The target is a ferric uptake regulator of the Fur family from Chloroflexota, one of a group of metal-sensing bacterial transcription factors. Its modelled binding site spans helices and neighboring strands, where exposed hydrophobic side chains lie among charged ones, most of them positive.

Target sequence: MGFTELANARLETIGFRSTAPRRAVLRAIEAAGAPFTVEDLLASLPDVGRATVFRTIKLLHELDLLCRVPLEDGSVRYQLSEGGHHHHLVCRGCGRFTEFTDLELDARIQEQARAHDFILEGHAVELYGLCRECRGQGA

The binder is a nanobody, which starts as: QVQLQESGGGLVQPGGSLRLSCAASGTTIEDDVMGWYRQAPGKERELVASILDEEFTDYAESVEGRFTISRDNVKNTLYLQMNSLKPEDTAMYYCRDEDSGSWGQGTQVTVSS

A model of the two together, with the target as the first chain:
């Protein structure tokens, strides 16, 4: 089952009827394959209004089907959240996990997969070290 | 019918600030997707910022970190706070209700170098 069919089925279970404009947005998101902006979707959807795009993105985010990633420049990128994206900082002193998101890292990982003729189905990045509190705060 | 009236434009020096307002009538804008656009002479109208709610906003890269879109639902008014203004921000600024497709008449912002 592809993303468009999955997302539409999930929306219908919470009371949102399938509409041609919303399905077009879902297909454009599926086709993006990489982090995207609202403007990216609108450029590919000349017959769909900004309001429909924003509302569809909000619904998908509320269903945990999209990640919302604000960037340093104030822009926001969105990415499909299903799949094995796991980015953690792991403290070896206290065992605490801290999650992080970095679209540039994700893009570089995708470049490596493509350079080796891989279709990447997921990835995980775990960074091991010591948090501020564990790295010499004691005696 | 939705009517939008922009105000708050003017002449300002580089590095200055302005706050644009867009007063709406004929509908309540609280649940609408709203946008600010601008058009410099001889150029196409371009998006500056959009808002669905405080969590879902979008900004053009050219205004990143300098402009903030917001609204006051009691006053039924959309705002654009413009800080650190540059000569390239000089344009006619338009409010748009993305749900109805309605446009305001515009307010001129001029940043003199």
């Amino acid at each position: 089952m592809g993303f468009t069919e999955l997302a539409n089925a999930r929306l219908e279970t919470i009371g949102f009827r399938s509409t041609a404009p919303r399905r077009a947005v879902l297909r454009a998101i599926e086709a993006a394959g990489a982090p995207f902006t609202v403007e990216d979707l609108l450029a590919s959807l000349p017959d769909v209004g900004r309001a429909t795009v924003f509302r569809t993105i909000k619904l998908l985010h509320e269903l945990d089907l999209l990640c919302r990633v604000p960037l340093e420049d104030g822009s926001v990128r969105y990415q499909l959240s299903e799949g094995g994206h796991h980015h953690h900082l792991v403290c070896r002193g206290c065992g605490r996990f801290t999650e992080f998101t970095d679209l540039e890292l994700d893009a570089r990982i995708q470049e490596q997969a493509r350079a080796h003729d891989f279709i990447l189905e997921g990835h995980a990045v775990e960074l091991y070290g010591l948090c501020r509190e564990c790295r010499g705060q004691g005696a | 019918q939705v009517q939008l009236q922009e105000s708050g434009g003017g002449l300002v020096q580089p590095g200055g600030s302005l706050r644009l307002s867009c007063a709406a009538s004929g509908t309540t804008i609280e649940d609408d997707v709203m946008g600010w656009y601008r058009q410099a002479p001889g150029k196409e109208r371009e998006l500056v910022a959009s808002i669905l709610d405080e969590e879902f906003t979008d900004y053009a890269e050219s205004v990143e970190g300098r402009f903030t879109i917001s609204r006051d639902n009691v006053k039924n008014t959309l705002y654009l706070q413009m800080n650190s203004l540059k000569p390239e921000d000089t344009a006619m600024y338009y409010c748009r209700d993305e749900d109805s497709g309605s446009w305001g008449q515009g307010t001129q912002v001029t940043v003199s170098s």

All structures and binding outcomes here come from computation, with no laboratory measurement behind them. Each trial mutates the template, meaning the best design so far, and is compared with it. Residues are numbered sequentially along each chain, not by an antibody scheme.

## Trial 1: D31E, V33E, F56L

In the binder's CDR1, D31 makes a backbone hydrogen bond with target R55, and V33 rests against target A51 and F54. In CDR2, F56 touches target F54, K58, H61 and R68. Mutating all three sharply decreases predicted affinity, and no reliable binding pose emerges. Burying a charge at 33 or losing the ring at 56 could each be responsible.

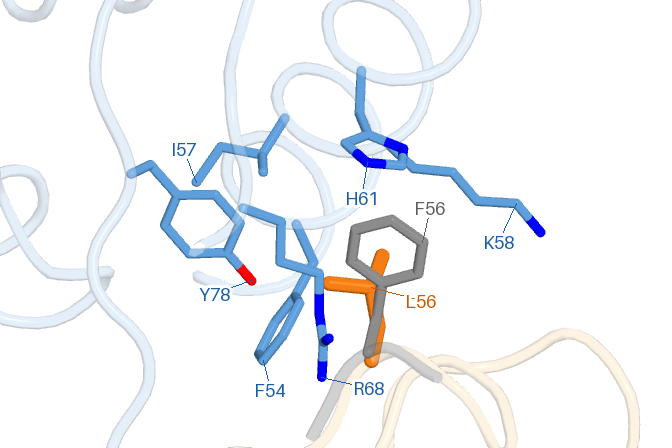
F56L overlaid on the earlier pose, with the old side chain gray, the new one orange, and target F54, I57, K58, H61, R68 and Y78 blue. These views use one predicted model apiece and draw its polar contacts as dashes; the text counts only contacts that most of the models share.

## Trial 2: E55L

E55 in CDR2 lies against target R68 and forms a backbone hydrogen bond with it. The leucine variant is expected to be a stronger binder and becomes the template. Both contacts survive, and binder D58 now touches target V38. The position evidently needs no negative charge, perhaps because leucine suits the arginine's hydrocarbon stem.

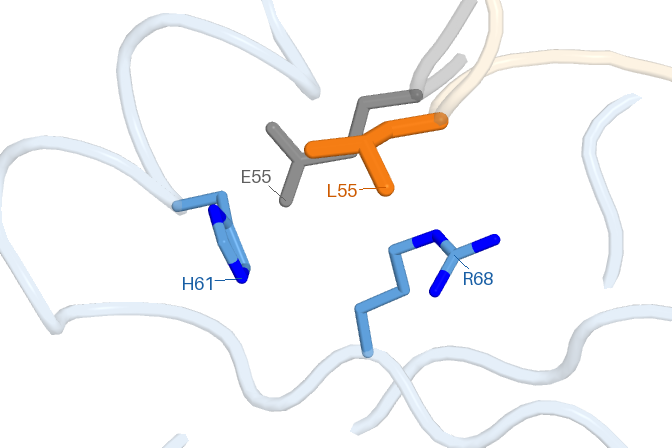
E55L beside target H61 and R68.

## Trial 3: L52N

The binder's L52, in CDR2, nestles against target F54, R55 and K58. With asparagine, predicted affinity decreases greatly, and the nanobody has no dependable placement. A polar amide is probably a poor match for an aromatic ring and the nonpolar stems of two basic residues.

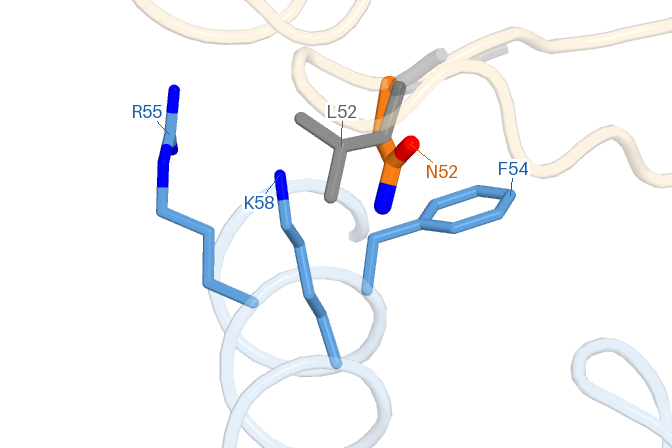
L52N overlaid on the earlier pose, with target F54, R55 and K58.

## Trial 4: V33L

Leucine adds one carbon to the CDR1 valine that touches target A51 and F54. The result is expected to be a much weaker binder. L33 also reaches target R50, and nearby contacts shift: binder S50 leaves target F54, and the salt bridge to target R50 passes from binder E98 to D58. The extra bulk seems to disturb a close fit.

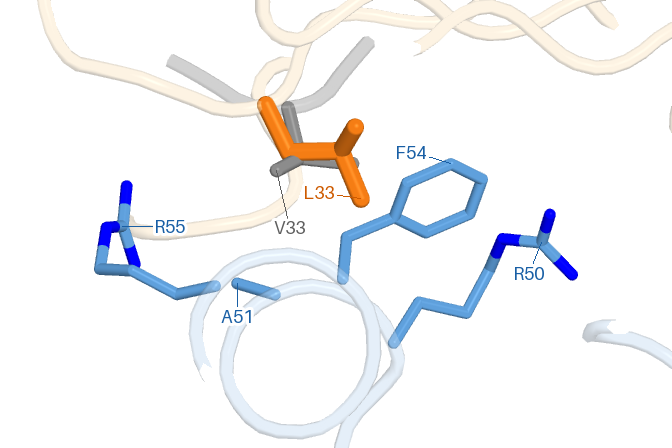
V33L among target R50, A51, F54 and R55.

## Trial 5: T57I

T57 in CDR2 only grazes target F54 and Y78. Predicted affinity decreases with isoleucine. The new side chain brushes target F54 and V76, while binder S50 gains a hydrogen bond to target R50. These contacts do not readily explain the loss.

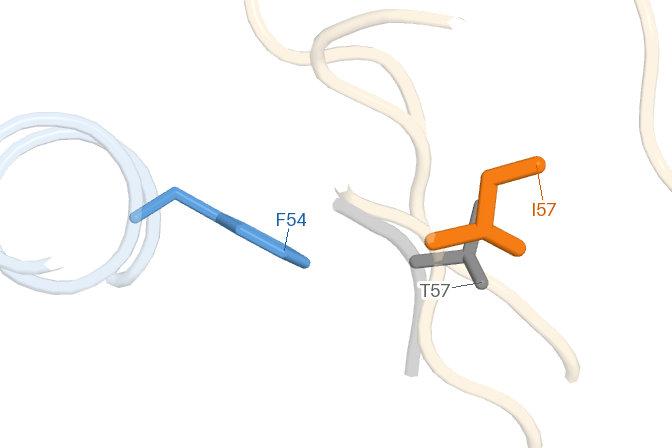
T57I near target F54.

## Trial 6: I51Y, L55R

In CDR2, I51 scarcely reaches target F54, while L55 leans on target R68. This pair is expected to give a weaker binder. Y51 makes no lasting target contact, and binder D58 leaves target V38. The new arginine keeps the backbone hydrogen bond but loses the packing against target R68, possibly through charge repulsion, though the tyrosine may also contribute.

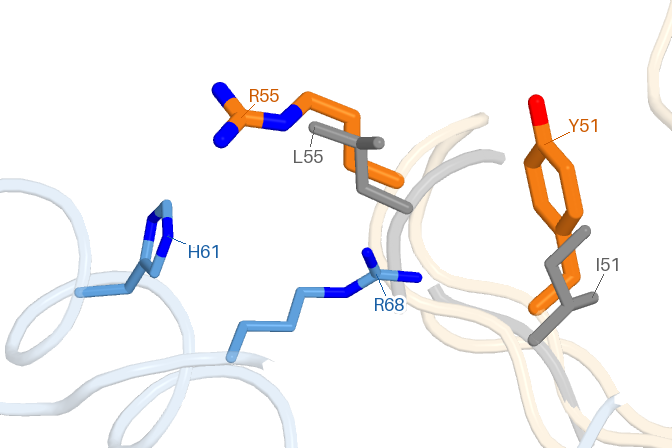
L55R and I51Y, with target H61 and R68.

## Trial 7: V33L, S50A, E98Q

Binder V33 touches target A51 and F54, S50 in CDR2 meets the same phenylalanine, and E98 in CDR3 forms a salt bridge with target R50. Predicted affinity decreases steeply, leaving no trustworthy pose. V33L was already damaging alone, and neutralizing E98 may add to the cost.

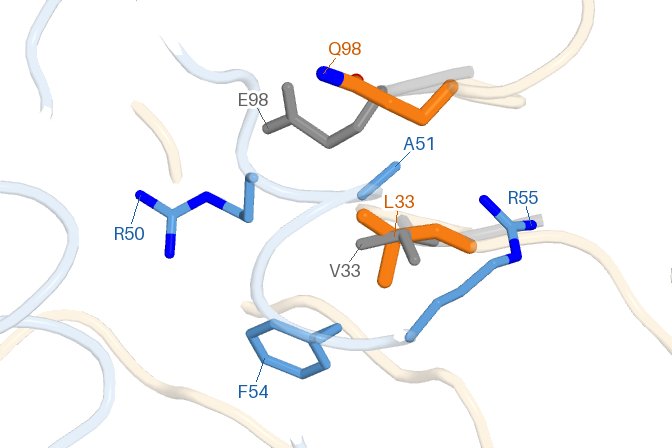
V33L and E98Q, with target R50, A51, F54 and R55.

## Trial 8: D31L, D58R

Binder D31 has its backbone hydrogen bond with target R55, and D58 in CDR2 touches target V38 and the like-charged E39. The variant is expected to be a far weaker binder, and its pose is uncertain. Arginine could complement target E39, but it may be too long or be repelled by target R50. Removing D31's charge beside a basic patch could also hurt.

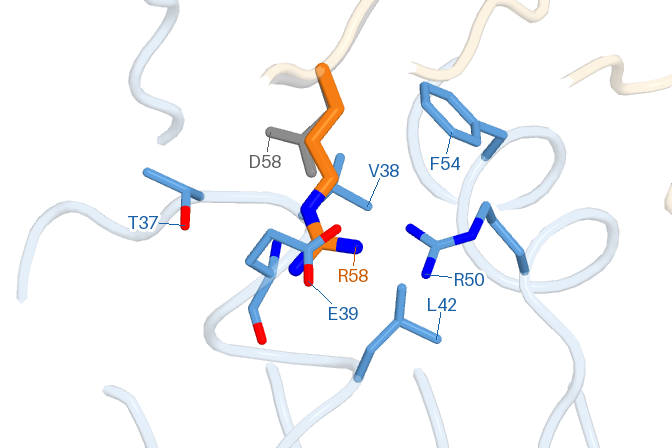
D58R overlaid on the earlier pose, with target T37, V38, E39, L42, R50 and F54.

## Trial 9: L52M

Methionine replaces the CDR2 leucine lying against target F54, R55 and K58. Predicted affinity is essentially unchanged, so the template keeps leucine. M52 touches the same residues, and binder D58 gains a salt bridge to target R50. Together with L52N, this suggests that hydrophobicity matters more here than exact shape.

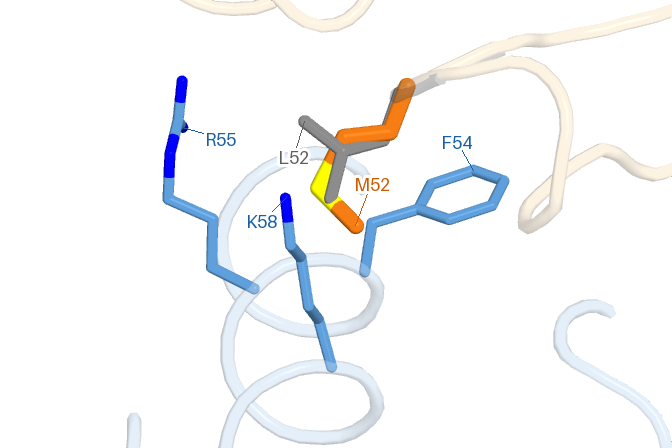
L52M against target F54, R55 and K58.

## Trial 10: F56L, Y59L

In CDR2, F56 contacts target F54, I57, K58, H61, R68 and Y78, whereas Y59 has no consistent partner on the target. A large decrease in predicted affinity follows, with no convincing pose. Both variants carrying F56L have fared badly, hinting that leucine cannot fill the ring's space, although neither tests it alone.

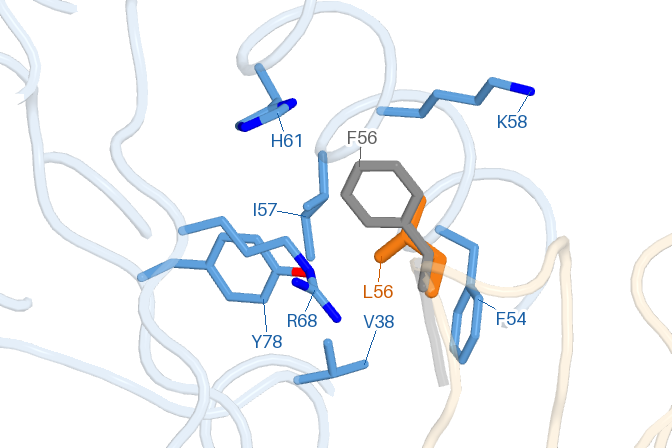
F56L among target V38, F54, I57, K58, H61, R68 and Y78.

## Trial 11: S50A, T57F

Binder S50 sits against target F54, and T57 skims target F54 and Y78. Predicted affinity increases, and both CDR2 mutations enter the template. A50 keeps its contact, F57 settles onto target V76, and binder D58 gains a hydrogen bond to the backbone of target E39. Phenylalanine may cover a surface that isoleucine only brushed, and alanine may suit its aromatic neighbor, but their effects cannot be separated.

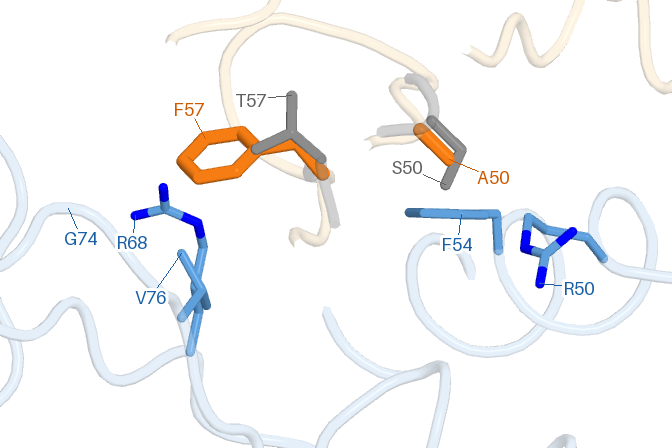
T57F and S50A, with target R50, F54, R68, G74 and V76.

## Trial 12: D32Q, V33W, L55Q

In CDR1, D32 lightly touches target R55 and V33 meets target A51 and F54, while L55 in CDR2 contacts target R68. The triple mutant is expected to be a much weaker binder and cannot be placed reliably. Tryptophan is the likeliest cause, since even leucine seems too large at 33.

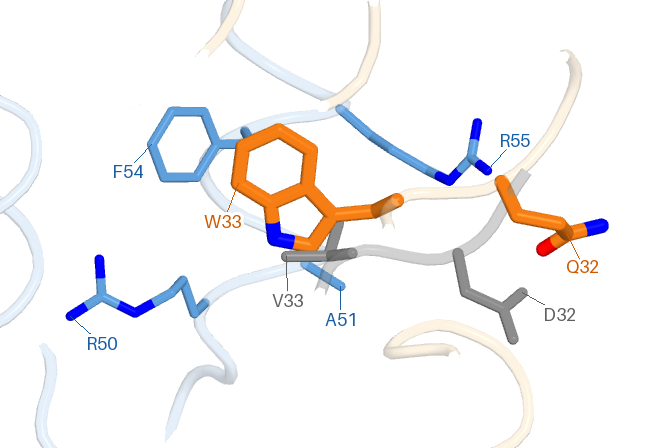
V33W and D32Q near target R50, A51, F54 and R55.

## Trial 13: V33E, L52D, D99Q

Binder V33 and L52 both lie against target F54, and D99 in CDR3 forms a salt bridge with target R55. Predicted affinity decreases drastically, and no clear pose remains. Although the site is basic overall, acids probably fit poorly against its aromatic center. Glutamine also removes the charge needed for the salt bridge.

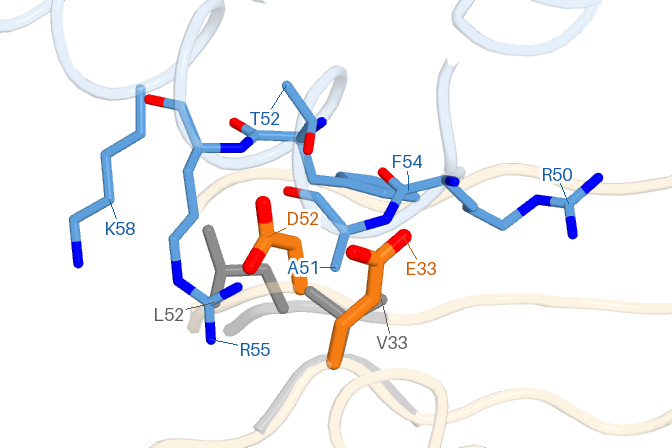
V33E and L52D overlaid on the earlier pose, with target R50, A51, T52, F54, R55 and K58.

## Trial 14: D53L, E54Y

D53 in CDR2 forms a salt bridge with target K58, while its neighbor E54 just reaches target R68. Replacing both is expected to make a far weaker binder, with no well-defined pose. The lost salt bridge is a plausible reason, though the added bulk could matter too.

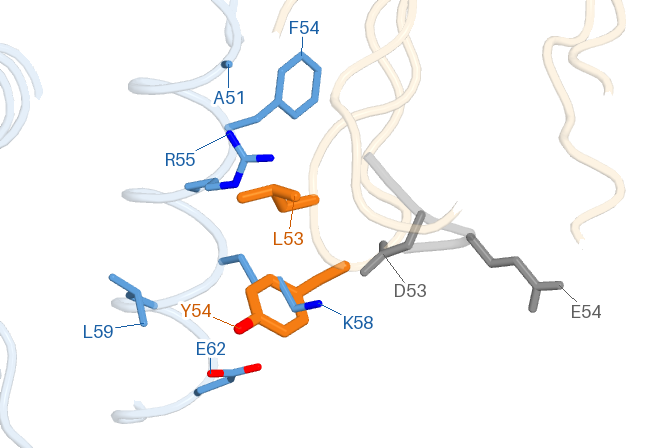
E54Y and D53L overlaid on the earlier pose, with target A51, F54, R55, K58, L59 and E62.

## Trial 15: L55E, F56Y

Binder L55, against target R68, reverts to glutamate, and F56 gains a hydroxyl in the pocket that includes target H61. Predicted affinity decreases. Y56 retains most contacts and hydrogen bonds to target H61, while E55 keeps only its backbone bond. Given trial 2, the reversion could explain the loss, so tyrosine's own effect remains unclear.

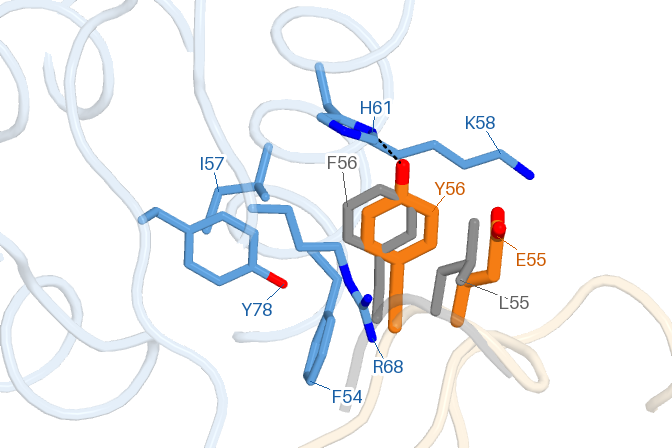
F56Y and L55E, with target F54, I57, K58, H61, R68 and Y78.

## Trial 16: D31Q, D58H

Binder D31 makes a backbone hydrogen bond with target R55, and D58 bonds to the backbone of target V38 and E39. The variant is expected to be a weaker binder. Q31 keeps its bond, but H58 presses against target V38, E39 and F54 without hydrogen bonding. Binder F57 leaves target V76, and binder E98 loses its salt bridge, suggesting that histidine's bulk may shift the interface.

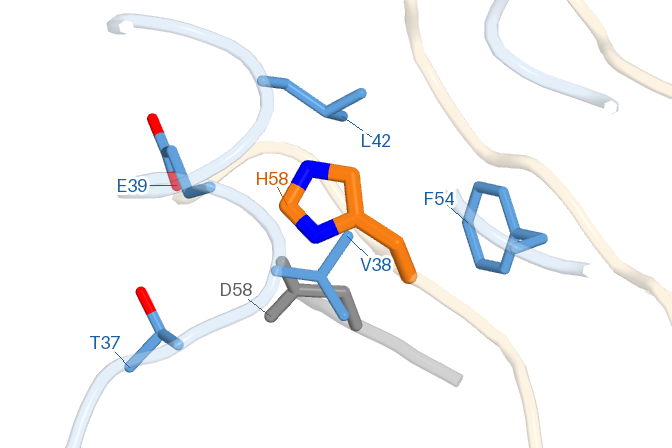
D58H beside target T37, V38, E39, L42 and F54.

## Trial 17: I29V

I29 in CDR1 has no persistent contact with the target. Predicted affinity stays about level, and the template is retained. Valine makes no steady contact either, which probably explains why one carbon matters so little.

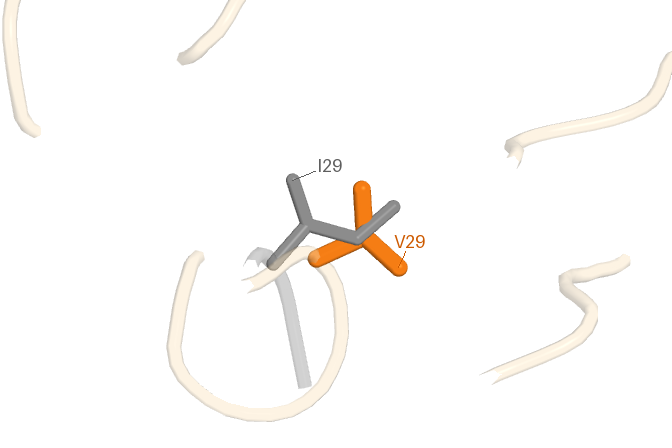
I29V, with no target residue close enough to draw.

## Trial 18: T28V, D32E, D58S

In CDR1, T28 has no regular target contact and D32 grazes target R55. Binder D58 bonds to the target backbone but sits near the negative charge of target E39. Predicted affinity increases, and all three mutations are kept. V28 and E32 remain peripheral, while S58 touches and hydrogen bonds to target E39. Replacing a repelling charge with a small hydrogen bond donor is the likeliest explanation, though D58S is not tested alone.

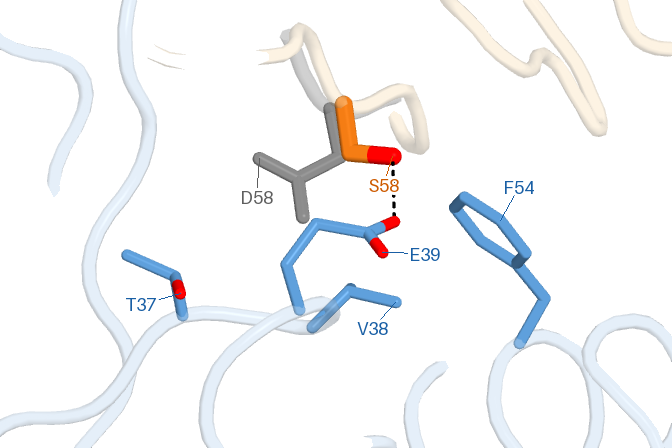
D58S beside target T37, V38, E39 and F54.

## What the predictions favor

The best design comes from trial 18 and carries T28V, D32E, S50A, E55L, T57F and D58S. It is expected to be a much stronger binder than the starting nanobody, and its interface is modelled with confidence.

Final sequence: QVQLQESGGGLVQPGGSLRLSCAASGTVIEDEVMGWYRQAPGKERELVAAILDELFFSYAESVEGRFTISRDNVKNTLYLQMNSLKPEDTAMYYCRDEDSGSWGQGTQVTVSS

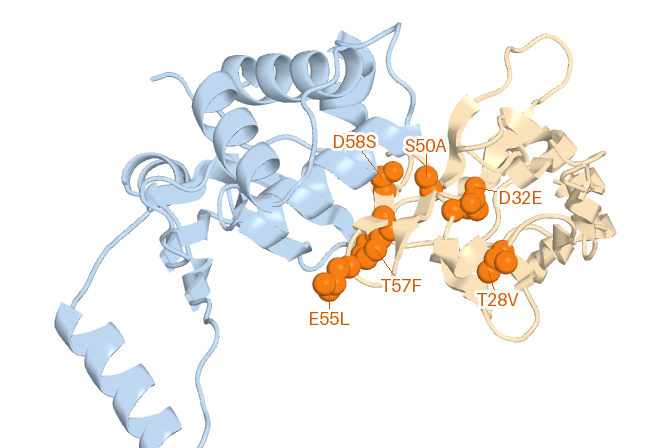
The final complex, with the target pale blue, the binder pale orange, and side chains that differ from the start as orange spheres.

The predictions favor a closely fitted hydrophobic patch around target F54. On the binder, that means a compact valine at 33, a small residue at 50, leucine or methionine at 52, and phenylalanine at 56. The preferred design extends this patch toward the target's strands, with leucine at 55 against target R68 and phenylalanine at 57 against target V76.

Around the patch, binder D53, E98 and D99 pair with target K58, R50 and R55, respectively. Framework Y37 and the backbone of binder D31 add hydrogen bonds, and a small, neutral polar residue at 58 appears to suit target E39. The predictions argue against enlarging 33 or making 52 polar. Less directly, because those mutations came in groups, they also argue against charge at 33 or 55, bulk at 58, and removing the acids that form the salt bridges.